# Reading a minibinder's interface with an SgcJ/EcaC family oxidoreductase

The starting design is a 94-residue minibinder whose second and third helices lie across the strands and neighbouring loops of a bacterial SgcJ/EcaC family oxidoreductase. All structures and binding outcomes here are computed, with no affinity measurements behind them.

Target: MLDEKTAIENLYAENVAALIAGDVAALARFYTHDAIQFPPGAPPLVGWDAIRSSLEHELDGIALDATVEIVEVVIAGDWAYARGHYHTAVIPQAGGRRTVTTGSWLDILKRQADGSWKISRSAWSSYEPAEEAT

Starting design: RRRRRRRLRKLRRLLFDDDDDDDDDDDDDDDDDDDDADAVVLAILQMMEEFSENVQPFVKELEANGDFEAAAEAKKQWRKIVAEIVADLEAMLN

In silico complex, binder last:
Amino acid sequence: MLDEKTAIENLYAENVAALIAGDVAALARFYTHDAIQFPPGAPPLVGWDAIRSSLEHELDGIALDATVEIVEVVIAGDWAYARGHYHTAVIPQAGGRRTVTTGSWLDILKRQADGSWKISRSAWSSYEPAEEAT
Amino acid sequence: RRRRRRRLRKLRRLLFDDDDDDDDDDDDDDDDDDDDADAVVLAILQMMEEFSENVQPFVKELEANGDFEAAAEAKKQWRKIVAEIVADLEAMLN
């Protein structure tokens, strides 16, 4: 039995794992080619190439430890949305204090011709940075 | 019942500053499939509102720094993306 909600949940688990591994090229399979990201306080990133370049720039010189909590997944035909919370720790590779950022996210997903799901539109908001984990 | 047409009309009001605010909608709710589609429409509306909140401070900062060409480009991209999201909504209603 193929559970569409579980497939979307697995997409996020794999996405997070690739991000933690720093494997930006592997992230391509989770986004439509025309995907758009709406980061807080910055212009939209239009298309996978822009998203990839931004990720490569942001990950330069750091390591990430990240978790994603899915609060809701709703599927309507070939479209879905997912929303939840994220917790990201940034660890400078040169050493130093890690910082933790938390926030919420909302994604619109589209079913592909092969039956897989990809993120088509993604937005998130950062809360004020959490204190260093104690 | 909430209808996709009412939600699209509300979206149009937000995007194009339309003064048609006397829309009383029929409220007959008895269909589960419409509820899931309604949820996706509402999520897209939330995304558009969040996009506006995300980009506006960036445009203001660019203008304050005298980066008017970059600010104008950001506004142009915002309008283009709004049009794409409207197209997404129209596709879901079919």
């Amino acid at each position: 039995m193929l559970d569409e909600k579980t497939a979307i949940e697995n997409l996020y688990a794999e996405n997070v794992a690739a991000l933690i591994a720093g494997d930006v090229a592997a992230l391509a399979r989770f986004y439509t080619h025309d995907a758009i990201q709406f980061p807080p306080g910055a212009p939209p990133l239009v298309g996978w190439d822009a998203i990839r370049s931004s990720l490569e720039h942001e990950l330069d010189g750091i390591a990430l430890d990240a978790t994603v909590e899915i609060v809701e997944v709703v599927i309507a035909g070939d479209w879905a949305y997912a929303r939840g919370h994220y917790h990201t720790a940034v660890i400078p590779q040169a050493g130093g204090r890690r910082t933790v950022t938390t926030g919420s996210w909302l994604d619109i997903l589209k079913r592909q011709a092969d039956g897989s799901w990809k993120i088509s539109r993604s937005a998130w908001s950062s809360y004020e940075p959490a204190e260093e984990a104690t | 019942r909430r209808r996709r047409r009412r939600r699209l009309r509300k979206l149009r009001r937000l995007l194009f500053d339309d003064d048609d605010d006397d829309d009383d909608d029929d409220d007959d709710d008895d269909d589960d499939d419409d509820d899931d589609a309604d949820a996706v429409v509402l999520a897209i509306l939330q995304m558009m509102e969040e996009f506006s909140e995300n980009v506006q401070p960036f445009v203001k900062e660019l203008e304050a720094n005298g980066d008017f060409e970059a600010a104008a480009e950001a506004k142009k991209q915002w309008r283009k993306i709004v049009a794409e999201i409207v197209a997404d909504l129209e596709a879901m209603l079919n």

On helix 2, binder Met47 nestles among target residues including Phe38, Leu106 and Ile108, while binder Phe51, Asn54 and Phe58 follow the target's Phe38–Pro44 stretch. Helix 3 reaches target Ile36, Trp79 and Arg121.

## 1. Position 50

Problem: Does mutating glutamate 50 to valine make a stronger or weaker candidate than the starting design?

Solution: Stronger, the prediction suggests. Binder Glu50 hydrogen-bonds to target Ser125, whereas valine rests against target Ala123. A small nonpolar group probably suits this spot, outweighing the loss of that bond and of binder Glu84's salt bridge to target Arg121. Val50 is carried forward.

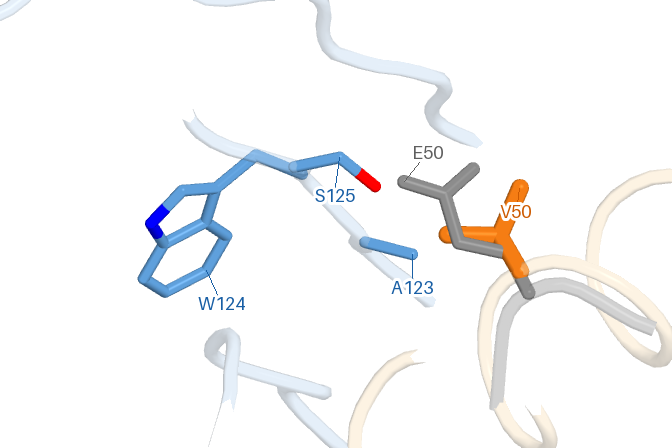
Glutamate 50 to valine beside target Ala123, Trp124 and Ser125, with the old side chain gray, the new orange and the target blue. These views use one predicted model apiece and draw its polar contacts as dashes; some don't hold up in repeat predictions, and the text doesn't count them.

## 2. Positions 44 and 92

Problem: With isoleucine 44 to methionine and methionine 92 to valine, would the design bind less well than the best design so far?

Solution: No, it is predicted to bind better. Binder Met44 keeps isoleucine's contact with target Ile108 and also reaches Trp79. Binder Val92 touches that tryptophan as methionine does, and binder Ala91 joins in. Fuller coverage of the ring may explain the gain, though neither mutation can be credited separately. Both are kept.

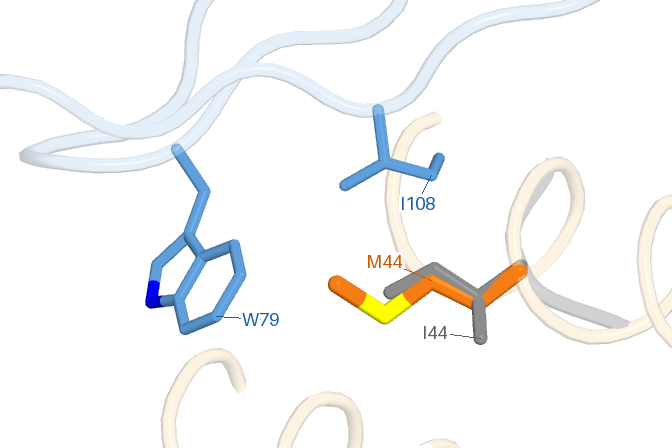
Isoleucine 44 to methionine beside target Trp79 and Ile108.

## 3. Positions 37 and 81

Problem: How would you characterise binding after alanine 37 to valine and isoleucine 81 to threonine?

Solution: Greatly improved, as modelled. Yet binder position 37 still only grazes target Ala76, and binder Thr81 meets the same target Ile36, Phe38 and Pro44 as isoleucine. The gains lie elsewhere: binder Asp36 reaches target Ala76, and binder Asn54 and Phe58 engage target Ala42. The pair may let the helices settle better, and both mutations stay.

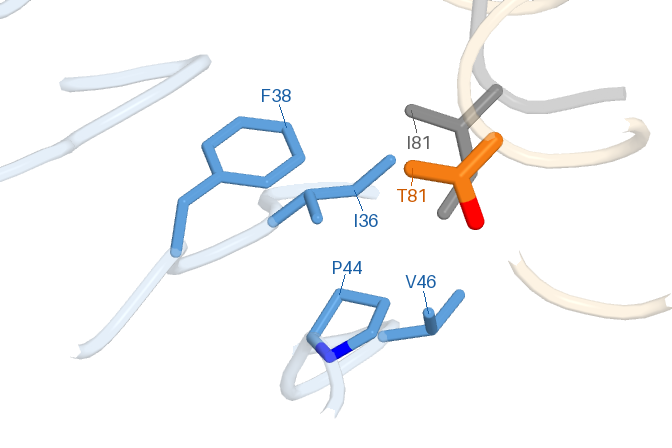
Isoleucine 81 to threonine among target Ile36, Phe38, Pro44 and Val46.

## 4. Positions 36 and 58

Problem: Do aspartate 36 to asparagine and phenylalanine 58 to methionine make a stronger or weaker candidate?

Solution: Much weaker, by prediction. Binder Asn36 retains aspartate's contacts and adds a hydrogen bond to target Ile75's backbone. However, binder Met58 holds only target Pro43, where phenylalanine also covers Ala42, and binder Asn54 loses its backbone bond to Ala42. A loosened loop may be the cost. Neither mutation is kept.

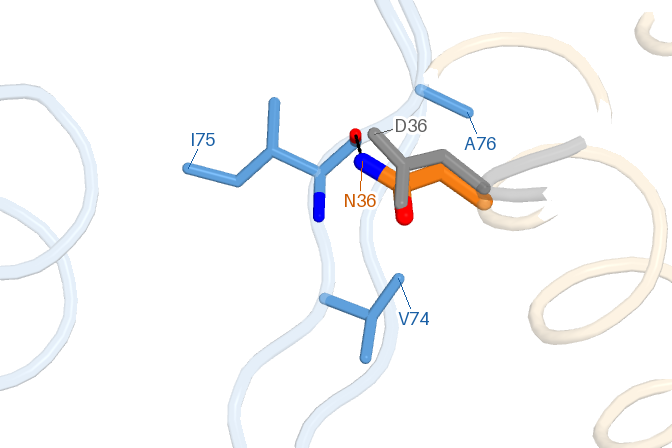
Aspartate 36 to asparagine near target Val74, Ile75 and Ala76.

## 5. Positions 51 and 54

Problem: Would phenylalanine 51 to lysine with asparagine 54 to glutamine bind less well than the best design so far?

Solution: Yes, far less well in the model. Binder Asn54 hydrogen-bonds to the backbones of target Phe38, Trp124, Gly41 and Ala42; glutamine merely brushes the area. Binder Lys51 takes over the bonds to Phe38 and Trp124 but gives up phenylalanine's contact with target Pro44, apparently a poor exchange. Both are dropped.

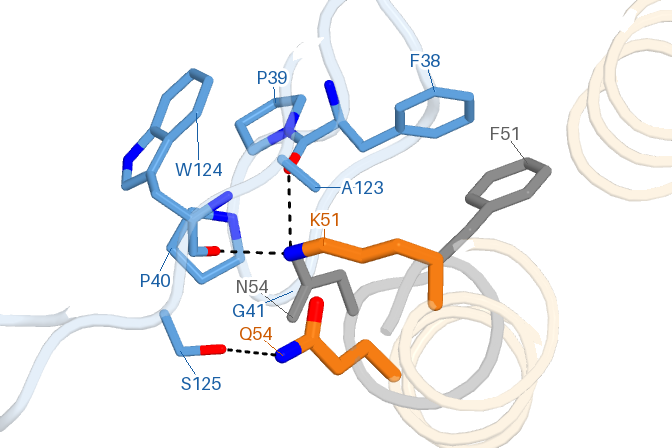
Phenylalanine 51 to lysine and asparagine 54 to glutamine near target Phe38, Pro40 and Trp124.

## 6. Position 54

Problem: What does asparagine 54 to glutamine do alone?

Solution: It severely impairs predicted binding. Binder Gln54 bonds to target Trp124 and Ser125 and touches Pro40, but loses Phe38, Pro39, Gly41 and Ala42. The amide chemistry is unchanged, so the extra methylene probably spoils the fit against the loop. Asn54 stays.

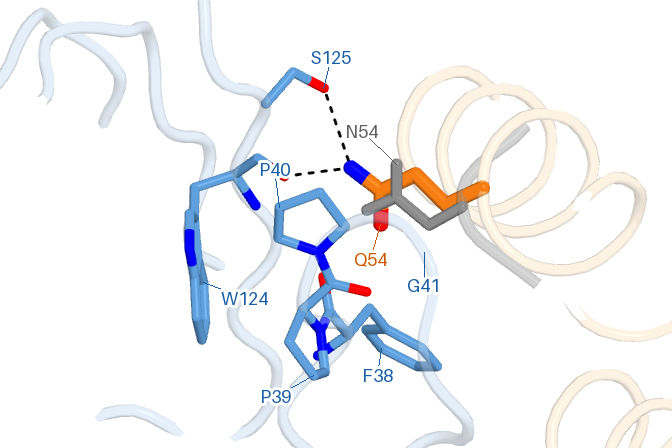
Asparagine 54 to glutamine between target Phe38–Gly41 and Trp124–Ser125.

## 7. Positions 51 and 91

Problem: Is the candidate stronger or weaker with phenylalanine 51 to lysine and alanine 91 to aspartate?

Solution: Far weaker, the computation suggests. Binder Phe51 lies against target Phe38 and Pro44, and binder Ala91 against target Trp79; neither replacement holds a steady contact. Charges seem ill suited to these nonpolar surfaces, although the two effects are entangled. Both are discarded.

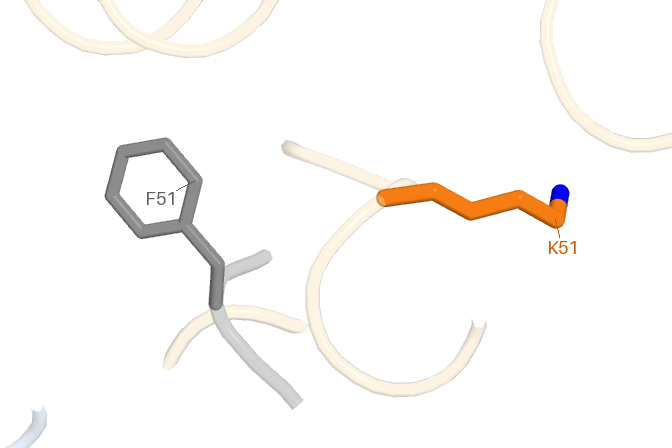
Phenylalanine 51 to lysine, with the old binder laid onto the new pose and no target residue near enough to draw.

## 8. Position 58

Problem: Would phenylalanine 58 to methionine alone bind less well?

Solution: Yes, it is expected to bind much less well. Binder Met58 again keeps target Pro43 but loses Ala42, while binder Asn54 loses its backbone bond to target Gly41. A broad, rigid ring probably supports this loop better than a flexible chain. This mutation could by itself account for design 4, and Phe58 stays.

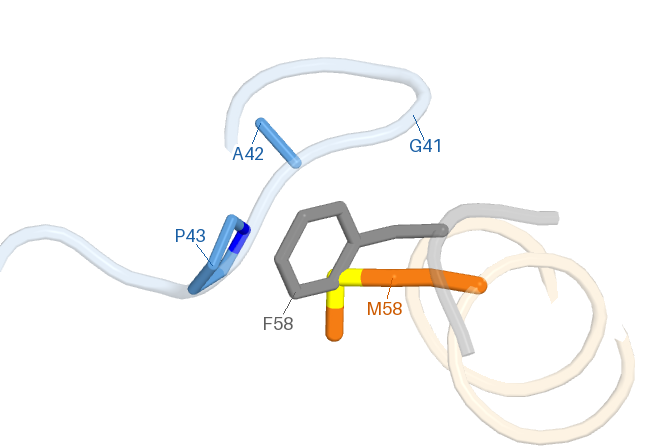
Phenylalanine 58 to methionine beside target Gly41, Ala42 and Pro43.

## 9. Positions 37 and 88

Problem: How does binding fare with valine 37 to glutamine and aspartate 88 to methionine?

Solution: It is predicted to suffer badly. No reliable placement emerges, so the new contacts are unknown. Binder Val37 only skims target Ala76, whereas binder Asp88 touches target Trp79 and forms a salt bridge with Arg121 that methionine cannot make. That is a plausible cause, but unproven. Neither mutation is retained.

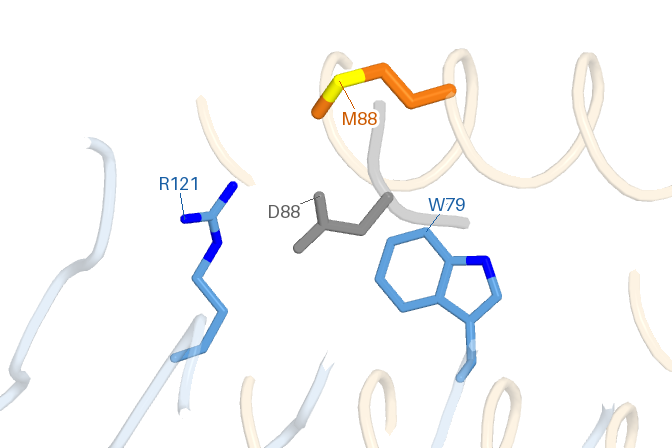
Aspartate 88 to methionine near target Trp79 and Arg121, with the variant laid onto the earlier pose.

## 10. Positions 51 and 54

Problem: Do phenylalanine 51 to leucine and asparagine 54 to aspartate strengthen or weaken the candidate?

Solution: They weaken it sharply in the prediction, leaving its position on the target uncertain. Leucine lacks the ring that binder Phe51 sets against target Phe38 and Pro44, and aspartate lacks the side-chain hydrogen-bond donor that Asn54 offers the target backbone. Either could matter, and both are set aside.

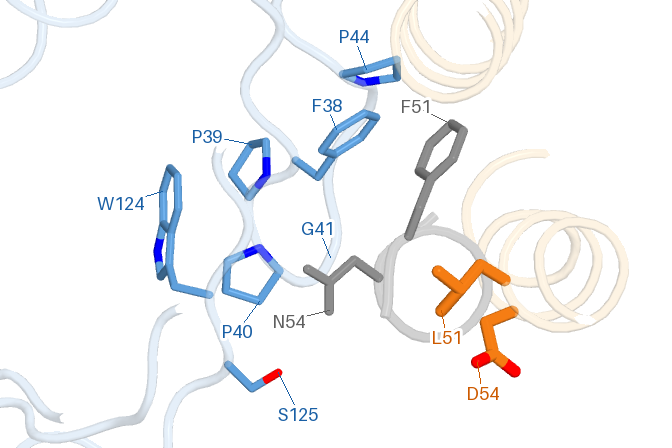
Phenylalanine 51 to leucine and asparagine 54 to aspartate near target Phe38, Pro44 and Trp124, with the variant laid onto the earlier pose.

## 11. Position 51

Problem: Would phenylalanine 51 to lysine alone bind less well?

Solution: Yes, far less well, as computed. Binder Lys51 still touches target Phe38 but loses Pro44, and binder Asn54 loses its backbone bond to target Ala42. A thin, charged chain appears unable to replace a ring between these nonpolar residues. Phe51 stays.

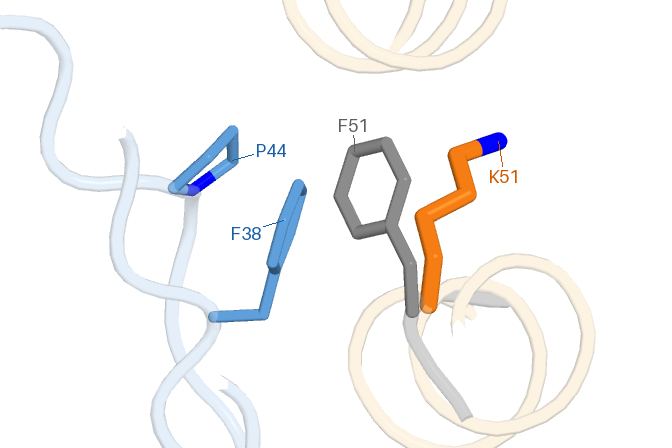
Phenylalanine 51 to lysine beside target Phe38 and Pro44.

## 12. Positions 54 and 58

Problem: How would you describe binding after asparagine 54 to glutamine and phenylalanine 58 to glutamine?

Solution: Heavily impaired, in the model. Both binder glutamines make only glancing contact with the target loop, replacing Asn54's hydrogen bonds and Phe58's hold on target Ala42 and Pro43. Binder Gln77 and Thr81 also leave target Pro44, suggesting that the whole loop is held more loosely. Neither mutation is adopted.

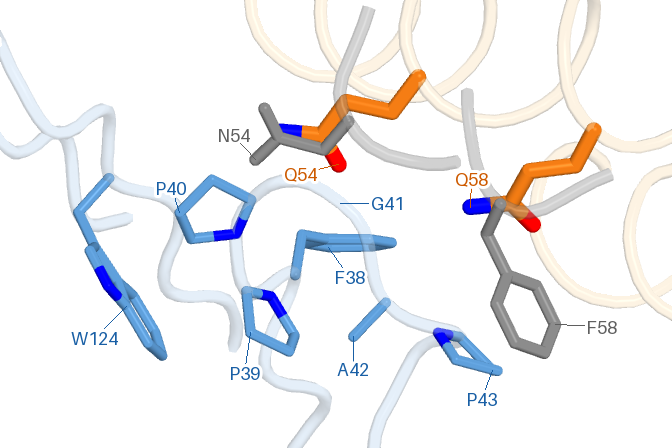
Asparagine 54 and phenylalanine 58, each to glutamine, along target Phe38–Pro43 and Trp124.

## 13. Positions 42 and 54

Problem: Does leucine 42 to aspartate with asparagine 54 to glutamine give a stronger or weaker candidate?

Solution: A much weaker one is predicted. Binder position 42 has no lasting target contact with either side chain. Binder Gln54 repeats its pattern from design 6, bonding to target Trp124 and Ser125 while abandoning most of the loop, which probably suffices to explain the result. Both are dropped.

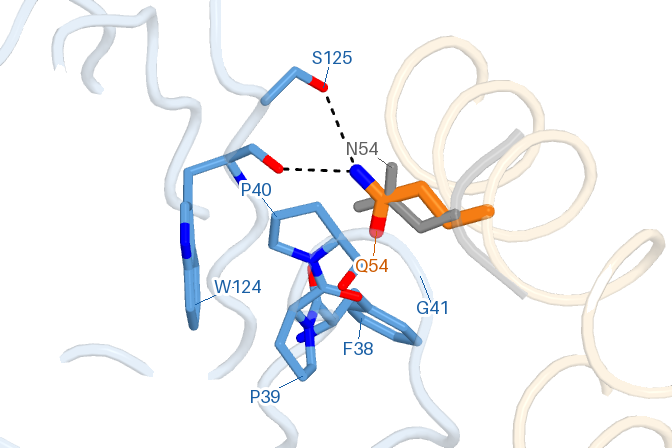
Asparagine 54 to glutamine near target Phe38, Pro40, Trp124 and Ser125.

## 14. Positions 36 and 44

Problem: Would aspartate 36 to glutamine with methionine 44 to arginine bind less well?

Solution: Yes, predicted binding falls steeply, and no dependable bound arrangement appears. Arginine may be ill suited to binder Met44's nonpolar berth against target Trp79 and Ile108. Glutamine could also disturb binder Asp36's fit against target Val74 and Ala76. Neither is carried forward.

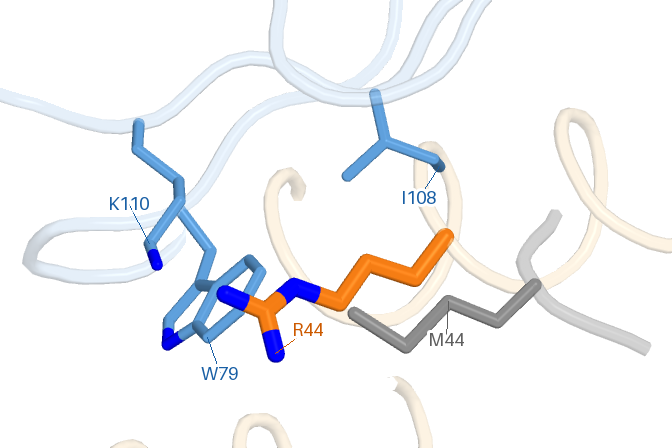
Methionine 44 to arginine near target Trp79, Ile108 and Lys110, with the variant laid onto the earlier pose.

## 15. Positions 88 and 92

Problem: What becomes of binding with aspartate 88 to leucine and valine 92 to leucine?

Solution: It is greatly impaired in the prediction, and the binder shifts. Binder Leu88 trades the salt bridge with target Arg121 for contacts with Ala80 and Tyr81, while binder Leu92 moves from target Trp79 to Val74 and Ala76. As in design 9, the missing charge may have helped to position helix 3. Both are discarded.

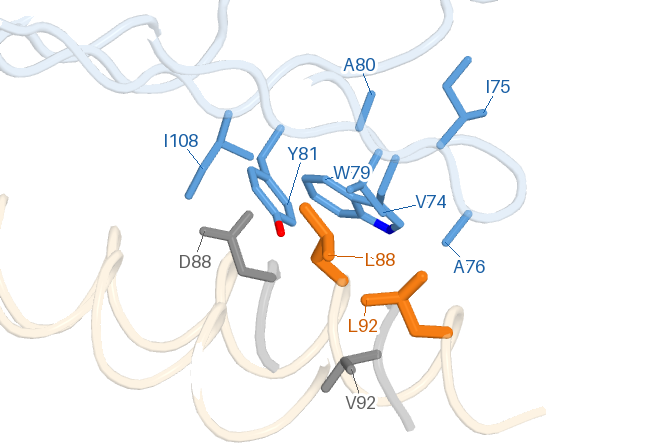
Aspartate 88 and valine 92, each to leucine, near target Val74, Ala76, Trp79 and Tyr81, with the old binder laid onto the new pose.

## 16. Position 39

Problem: Does alanine 39 to lysine make a stronger or weaker candidate?

Solution: Neither; the two are predicted to be about equivalent. Binder Ala39 lies just within reach of target Val74 and Tyr81, and lysine leans on Val74. This position probably sits at the rim, where a charge can stay in water. Ala39 is retained.

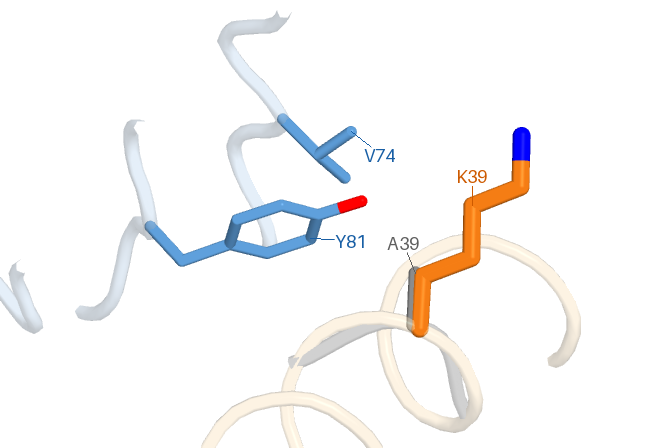
Alanine 39 to lysine near target Val74 and Tyr81.

## What this target wants

The best overall is design 3, carrying Val37, Met44, Val50, Thr81 and Val92. It has a confidently modelled interface and is predicted to bind far better than the start.

Final design: RRRRRRRLRKLRRLLFDDDDDDDDDDDDDDDDDDDDVDAVVLAMLQMMEVFSENVQPFVKELEANGDFEAAAEAKKQWRKTVAEIVADLEAVLN

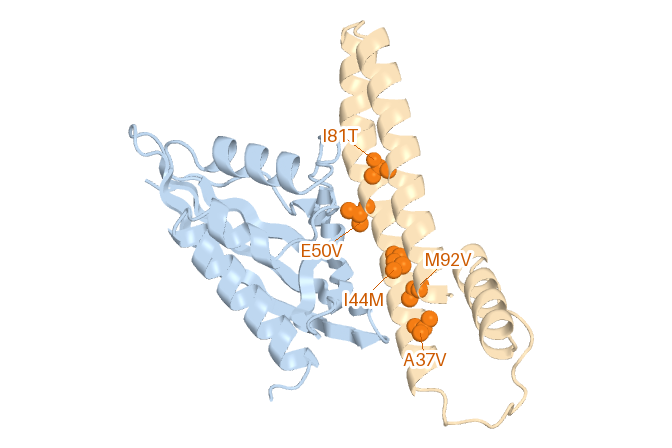
The final complex, with the target pale blue, the binder pale orange and side chains that differ from the start as orange spheres.

Along the target's Phe38–Pro44 stretch, the predictions favor aromatic rings at binder positions 51 and 58, with asparagine's short amide at 54. Over the strands, they favor valine at binder position 50 and nonpolar packing by binder Met44, Ala91 and Val92 around target Trp79. Binder Met47 is central but never varied. Binder Asp88, paired with target Arg121, and Thr81 with Val37 also belong to the favored design, though their evidence comes only from paired mutations.

The clearest things to avoid in the binder are lysine at 51, glutamine at 54 and methionine at 58, each of which alone sharply lowers predicted binding. Adding charge at 44 or 91, or removing it at 88, is also suspect.